# Tuning a nanobody against ferrous iron transport protein A

The starting design is a nanobody that sits against ferrous iron transport protein A from Gammaproteobacteria, using its framework as well as its three binding loops, CDR1, CDR2 and CDR3.

Target sequence: MSSHVNVQIPLPLAPRNQKLQVVNVTGRTETVKKLSSMGIMPNTMVEILQSADGNLIIGVGNSRIAIASSLAQKIIVQPN

Starting nanobody: QVQLQESGGGLVQPGGSLRLSCAASGRVPGRNLMSWFRQAPGKEREFVAVASSGNVDTFYADSVQGRFTVSRDDAKNTVYLQMNSLKPEDTAVYYCAITLFSGGRIRGYYWGQGTQVTVSA

In silico complex, binder last:
Amino acid sequence: MSSHVNVQIPLPLAPRNQKLQVVNVTGRTETVKKLSSMGIMPNTMVEILQSADGNLIIGVGNSRIAIASSLAQKIIVQPN
Amino acid sequence: QVQLQESGGGLVQPGGSLRLSCAASGRVPGRNLMSWFRQAPGKEREFVAVASSGNVDTFYADSVQGRFTVSRDDAKNTVYLQMNSLKPEDTAVYYCAITLFSGGRIRGYYWGQGTQVTVSA
């Protein structure tokens, strides 16, 4: 448990090409499980690689995942 | 250095409304995001809403979507949270935060001290 609380933002508002730590995935249980199966869960490092027309390509570990911005906004991130 | 001060919290009955304000003092450089978070007793702080300059981008947590509206007055460096149709589960300390950008990267962030919102019959 950290003694300092970092600011957290929805992933679509994060800058590109900066590795950020996932703090939480919000939404329904089905959504949380779906993102978790893609490797997106608390403490995972993610990075926006591309952003266009309401879609994001994000880096998760060595993988690249395409997701809609409407799904990405459920991923809350912070600087590490 | 940026300092944030929240106000507008209080006790309200279910179904009621409150409007929170958060004013940033000091120099607020460049591009920034102003956000609301909340922390209920025994729970971790959670994201509520965020607004960019000019209210171009706004996002909400699922639990408040459609009931809460975030907005900014950039001239006053102030963010607001209009909270309607309040429920007991909205009871929490509400925190304002500002995220600063430089060179297209997150460079810093600051937190306010919080304001209590209690929704009780």

Numbering runs sequentially along each chain, without an antibody scheme, and residues belong to the binder unless marked as the target's. Each variant's structure and change in binding are computed, not measured.

Much of the interface follows the target's N-terminal stretch. Trp111 meets target Val5, Tyr109 and Thr99 cover target Val7, and Phe37 and Phe47 lie against target Gln8 and Pro10, respectively. Leu33, Val50, Asp57 and Phe59 surround target Leu13. CDR3 also reaches target Pro15, Gln18 and Pro79, while Asp62 forms a salt bridge with target Lys74.

## Phe59Trp/Gly104Leu

Predicted binding under Phe59Trp/Gly104Leu is severely impaired. Phe59 in CDR2 rests against target Pro10, Pro12, Leu13 and Gln73, while Gly104 in CDR3 grazes target Pro15. Both swaps add bulk, so crowding is plausible, but the design has no reliable pose in which to check.

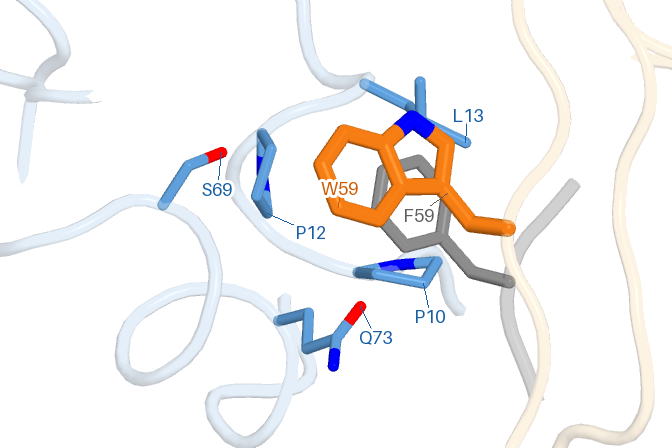
Phe59Trp, with the old side chain in gray, the new one in orange and target residues including Pro10, Pro12, Leu13 and Gln73 in blue. Each close-up shows one of several predicted models, with close polar atoms joined by dashes; only those that persist from model to model count as bonds in the text.

## Ile106Gly/Tyr109Arg

Versus the running best, Ile106Gly/Tyr109Arg is predicted to bind far worse. In CDR3, glycine removes the side chain covering target Pro15 and Pro79, and arginine puts a charge where a ring met target Asn6 and Val7. Either could cost nonpolar contact, though the new placement is uncertain.

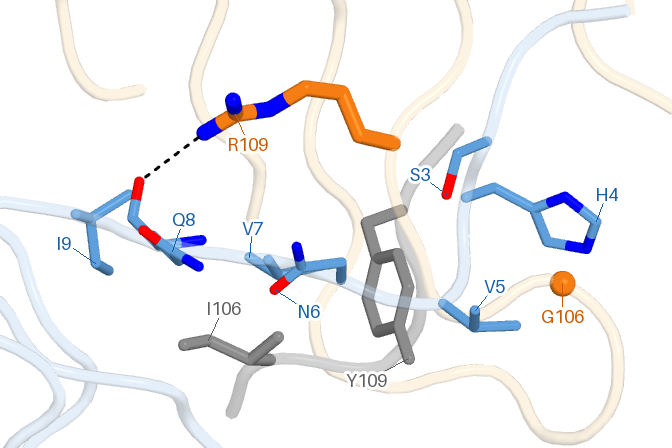
Ile106Gly and Tyr109Arg with the target stretch from Ser3 to Ile9.

## Leu33Ile/Ala97Val/Ile106Arg/Tyr109Val

With Leu33Ile/Ala97Val/Ile106Arg/Tyr109Val on the binder, modelled affinity drops sharply. Leu33 in CDR1 touches target Ile9 and Leu13, and Ala97 and Tyr109 lie by target Val7. A charge at position 106, beside the target's prolines, is one suspect, but no dependable pose emerges and no swap is isolated.

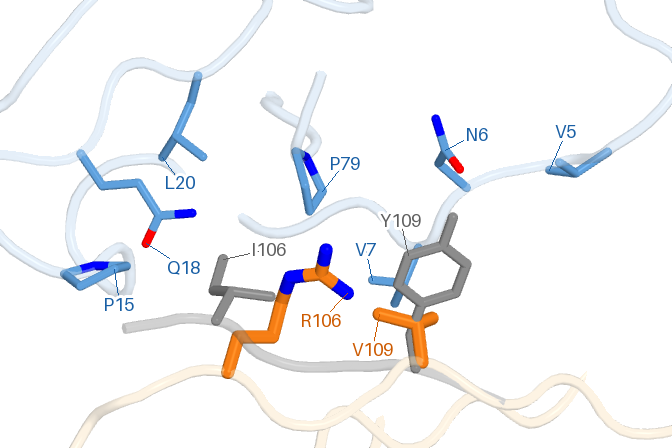
Ile106Arg and Tyr109Val laid onto the earlier design's pose, near target Val7, Pro15 and Pro79.

## Arg31Glu/Thr99Val/Arg105Glu/Tyr109Arg

Arg31Glu/Thr99Val/Arg105Glu/Tyr109Arg amounts to a large predicted setback. Charge reverses at Arg31, on the fringe of target Leu13, and at Arg105, against target Gln18. The other swaps both alter residues touching target Val7. Without a credible pose, these effects cannot be separated.

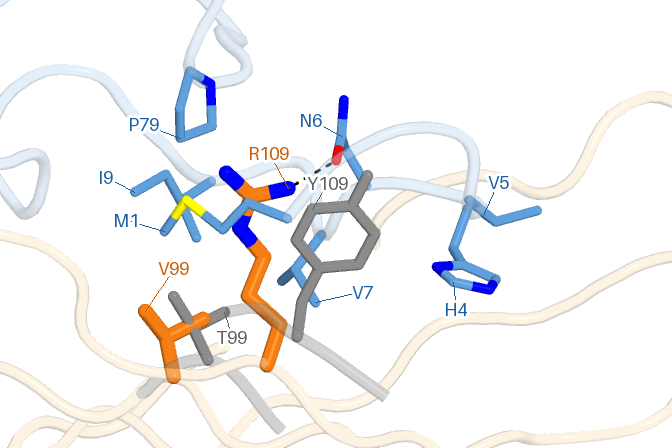
Thr99Val and Tyr109Arg near target Val5, Asn6 and Val7.

## Ile106Arg/Tyr109Gln

The binder receives Ile106Arg/Tyr109Gln, and the computed outcome is a steep decline. Flexible polar side chains replace those covering target Pro15, Pro79 and Val7. The new contacts are unresolved, but such chemistry probably suits these greasy surfaces poorly.

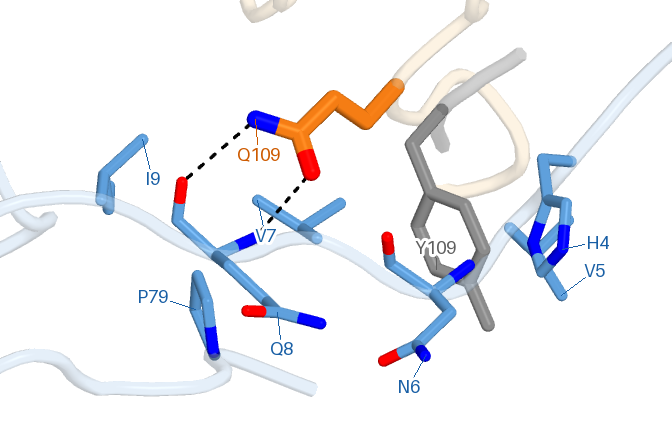
Tyr109Gln beside target Val5, Asn6 and Val7.

## Arg105Ala/Ile106Glu

Binding under Arg105Ala/Ile106Glu is expected to be badly impaired. Alanine trims the side chain lying along target Gln18, and glutamate brings a charge to the site facing target Pro15 and Pro79. Prolines offer that charge no partner, which may be why no convincing complex forms.

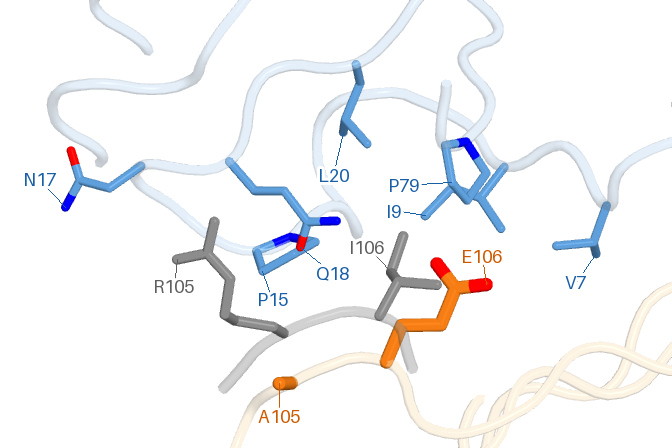
Arg105Ala and Ile106Glu laid onto the earlier design's pose, near target Pro15, Gln18 and Pro79.

## Val50Met/Gly104Tyr

Against the running best, Val50Met/Gly104Tyr binds much worse in the prediction. Val50 in CDR2 nestles against target Pro10 and Leu13. A longer side chain there, or a ring beside target Pro15, may not fit, though the pose is too uncertain to tell. The starting design remains the running best.

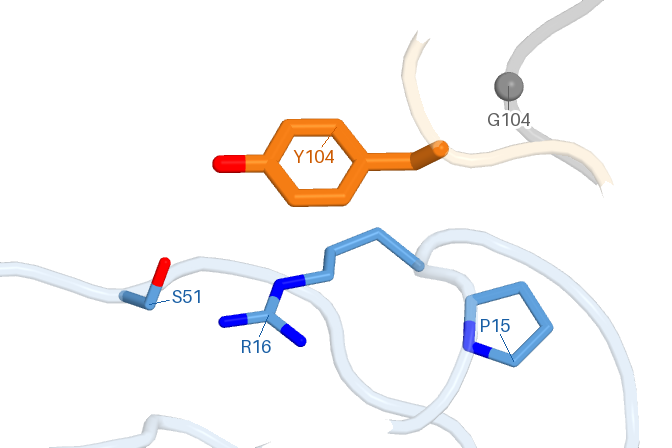
Gly104Tyr with target Pro15, Arg16 and Ser51.

## Phe59Met/Gly108Arg

With Phe59Met/Gly108Arg, predicted affinity rises above the running best. Met59 keeps the ring's partners, target Pro10, Pro12, Leu13 and Gln73, and its flexible nonpolar chain may follow their contours better. Arg108 in CDR3 makes no lasting contact, while Asp62 gains one with target Thr26. Neither swap can take sole credit, and both carry forward.

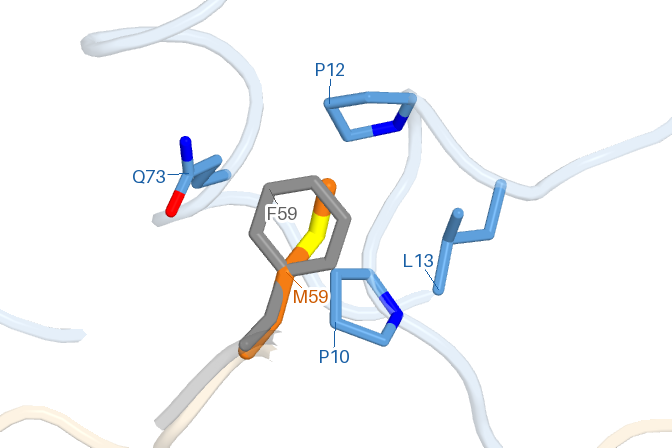
Phe59Met among target Pro10, Pro12, Leu13 and Gln73.

## Leu33Ile/Met59Ser/Gly104His/Ile106Leu

For Leu33Ile/Met59Ser/Gly104His/Ile106Leu, the prediction is a major setback. Serine is probably too small and polar to cover the patch around target Pro12, and histidine adds bulk near target Pro15 and Arg16. The branching changes at positions 33 and 106 may matter too, but there is no trustworthy pose to inspect.

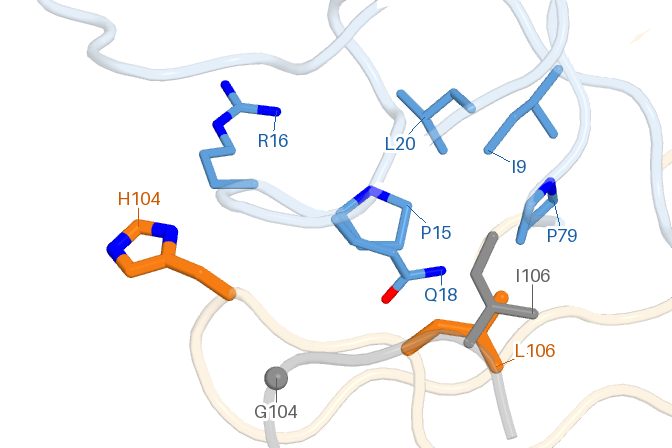
Gly104His and Ile106Leu near target Pro15, Arg16, Gln18 and Pro79.

## Ser52Thr/Tyr109Val

Ser52Thr/Tyr109Val goes into the binder, and the modelled outcome is an improvement. Thr52 in CDR2, a methyl group larger than serine, now reaches target Leu13. Val109 stays on target Val7 but gives up tyrosine's hydrogen bond and packing with target Asn6.

Framework residues Arg45 and Phe47 gain backbone hydrogen bonds to target Gln8, suggesting a reseating along the target's strand. Meanwhile Arg45 leaves target Val5, Asp57 leaves target Leu13 and Thr99 leaves target Val7. Both swaps carry forward. Tyr109Val also appears in an earlier losing design, so a poor combination need not condemn each member.

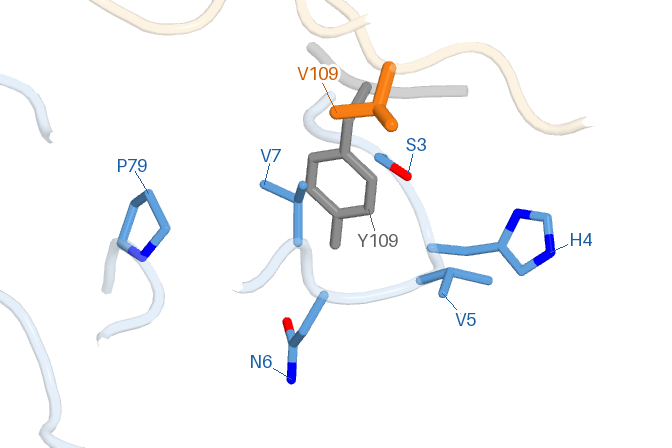
Tyr109Val beside target Val5, Asn6 and Val7.

## Val56Thr/Asp57Arg

Predicted binding under Val56Thr/Asp57Arg is roughly preserved. In CDR2, position 56 stays off the target while Arg57 reaches target Leu13. Ile106 picks up target Val5, but Leu33 loses target Ile9, so gains and losses may cancel. The running best is unchanged.

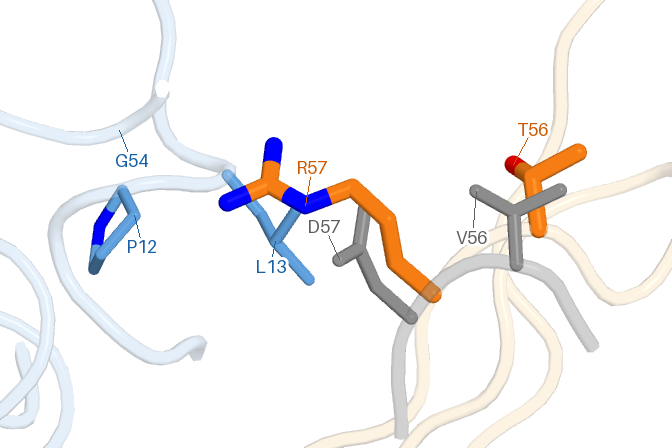
Val56Thr and Asp57Arg with target Pro12, Leu13 and Gly54.

## Gly104Arg/Arg105Tyr

Compared with the running best, Gly104Arg/Arg105Tyr is expected to bind far worse. Arg105 by now hydrogen-bonds to target Gln18, and Gly104 skims target Pro15 and Gln18. Tyrosine may miss that bond, or arginine may crowd the loop. The new geometry is too doubtful to decide.

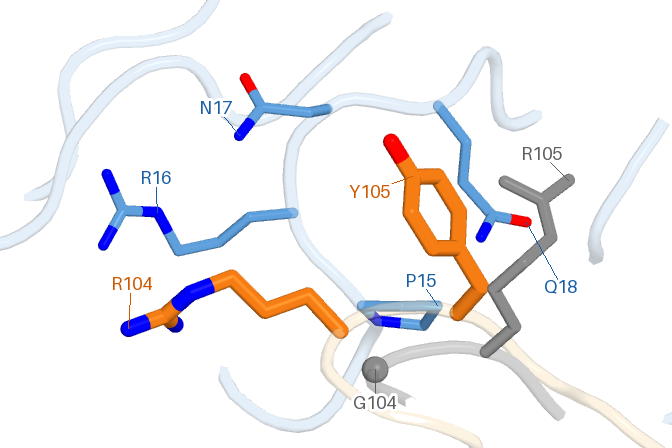
Gly104Arg and Arg105Tyr by the target stretch from Pro15 to Gln18.

## Arg105Lys/Val109Ile

With Arg105Lys/Val109Ile, computed affinity falls below the running best. Lysine keeps the charge but loses the hydrogen bond to target Gln18, perhaps because it lacks arginine's broad, forked tip. Ile109 touches target Val7 just as valine does. The lost bond is the visible difference, although isoleucine's extra bulk could contribute.

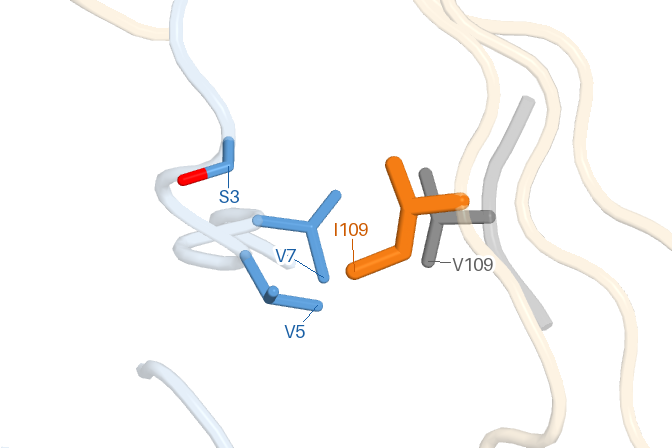
Val109Ile with target Ser3, Val5 and Val7.

## Gly104Val/Arg105Lys

Gly104Val/Arg105Lys comes out as a predicted setback. Val104 gains contact with target Arg16 and a backbone hydrogen bond to target Gln18, yet Lys105 again only brushes that glutamine. Losing arginine's bond or glycine's flexibility may outweigh the new contacts. Neither swap is kept.

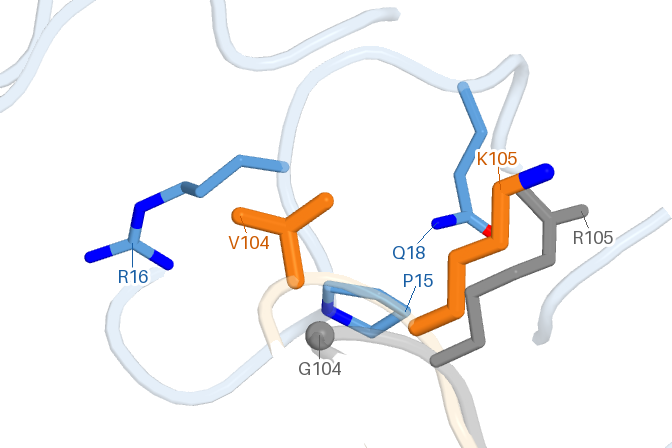
Gly104Val and Arg105Lys with target Pro15, Arg16 and Gln18.

## Val28Ile/Pro29Ser/Asp57Arg/Ile106Val

The binder takes on Val28Ile/Pro29Ser/Asp57Arg/Ile106Val, and predicted binding improves. Positions 28 and 29 in CDR1 have no stable target contact before or after. Arg57 again leans on target Leu13, while the smaller Val106 keeps target Pro79 and lets go of target Pro15.

These contacts do not clearly explain the gain, especially as Asp57Arg is also part of an earlier neutral design. Loop shape may play a part. All four swaps carry forward.

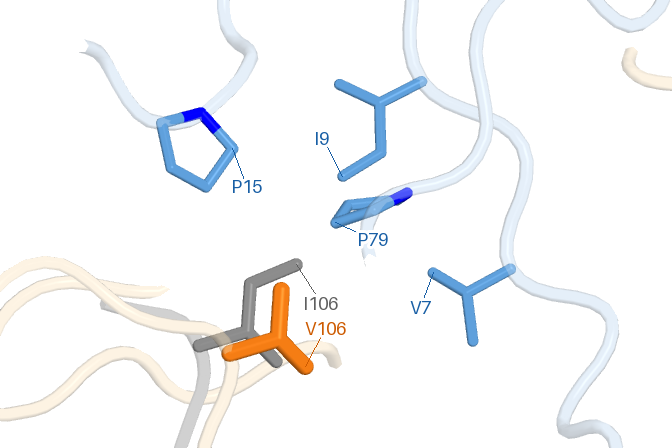
Ile106Val among target Val7, Ile9, Pro15 and Pro79.

## Thr52Tyr/Gly104Val/Arg105Lys/Val109Thr

Modelled binding under Thr52Tyr/Gly104Val/Arg105Lys/Val109Thr is heavily impaired. Tyrosine may be too large for Thr52's place against target Leu13, and threonine puts a hydroxyl where Val109 now meets target Val5 and Val7. The design also repeats the unfavorable pair at positions 104 and 105, and it finds no reliable placement.

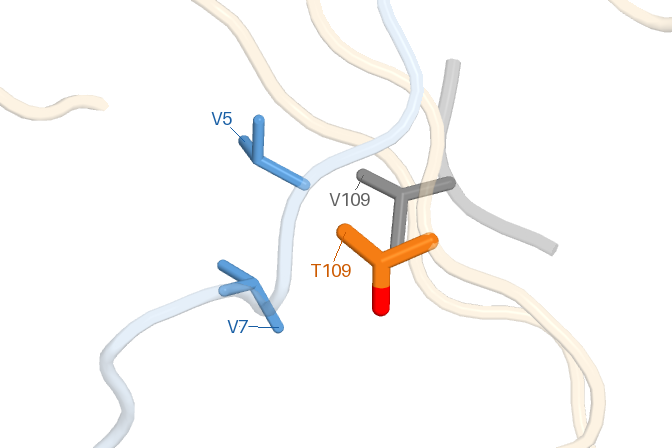
Val109Thr beside target Val5 and Val7.

## Arg31Asp/Leu33Tyr

Versus the running best, Arg31Asp/Leu33Tyr is predicted to bind much worse. Arg31 now hydrogen-bonds to the backbone of target Leu13, and Leu33 sits against the same residue. Aspartate cannot donate that bond and tyrosine may overfill the space, though no clear pose confirms either idea. Both swaps are dropped.

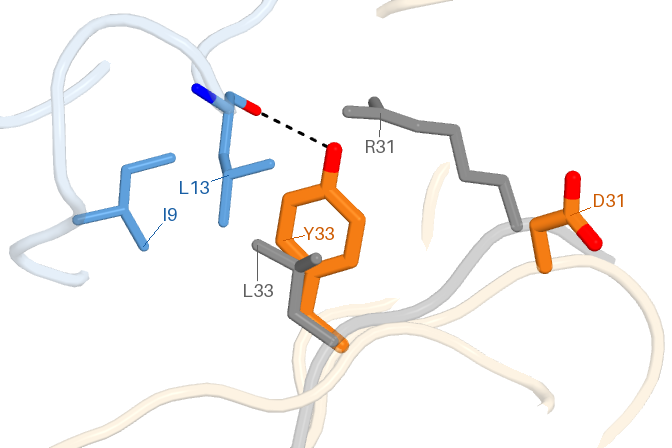
Arg31Asp and Leu33Tyr with target Ile9 and Leu13.

## What this target wants

The overall best design carries Val28Ile/Pro29Ser/Ser52Thr/Asp57Arg/Phe59Met/Ile106Val/Gly108Arg/Tyr109Val. It is predicted to bind far better than the start, with a confidently modelled interface.

Final nanobody: QVQLQESGGGLVQPGGSLRLSCAASGRISGRNLMSWFRQAPGKEREFVAVATSGNVRTMYADSVQGRFTVSRDDAKNTVYLQMNSLKPEDTAVYYCAITLFSGGRVRRVYWGQGTQVTVSA

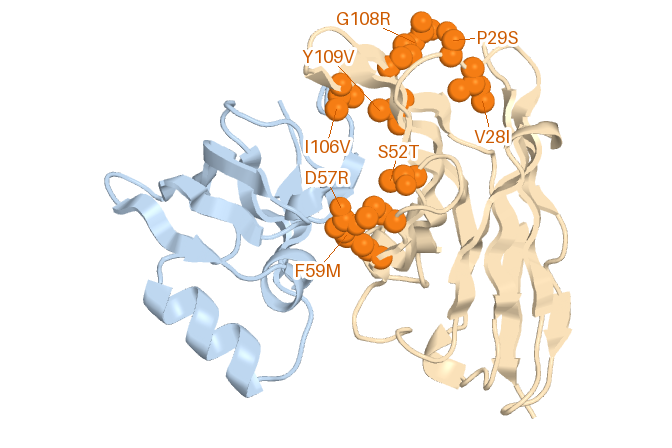
The whole final complex, with the target in pale blue, the binder in pale orange and side chains that differ from the start as orange spheres.

The predictions favor a close, largely nonpolar fit around target Pro10, Pro12 and Leu13. Leu33, Val50, Thr52 and flexible Met59 supply modestly sized side chains, joined by Arg57 and a hydrogen bond from Arg31. In CDR3, they favor small hydrophobic residues, Val106 on target Pro79 and Val109 on target Val5 and Val7, with Phe101 covering target Pro15.

The framework carries the rest. Aromatic Phe37 and Phe47 lie along the target's strand, Arg45 and Phe47 make backbone hydrogen bonds to target Gln8, and acidic Asp62 pairs with target Lys74.

The predictions also favor keeping Gly104, whose backbone bonds to target Gln18, and its neighbor Arg105, since every design replacing either fares worse. They argue against larger side chains at positions 33, 50 and 59, an aromatic ring at 52, and charged or polar replacements at 106 and 109. Because every design combines swaps, these preferences are trends rather than verdicts on single residues.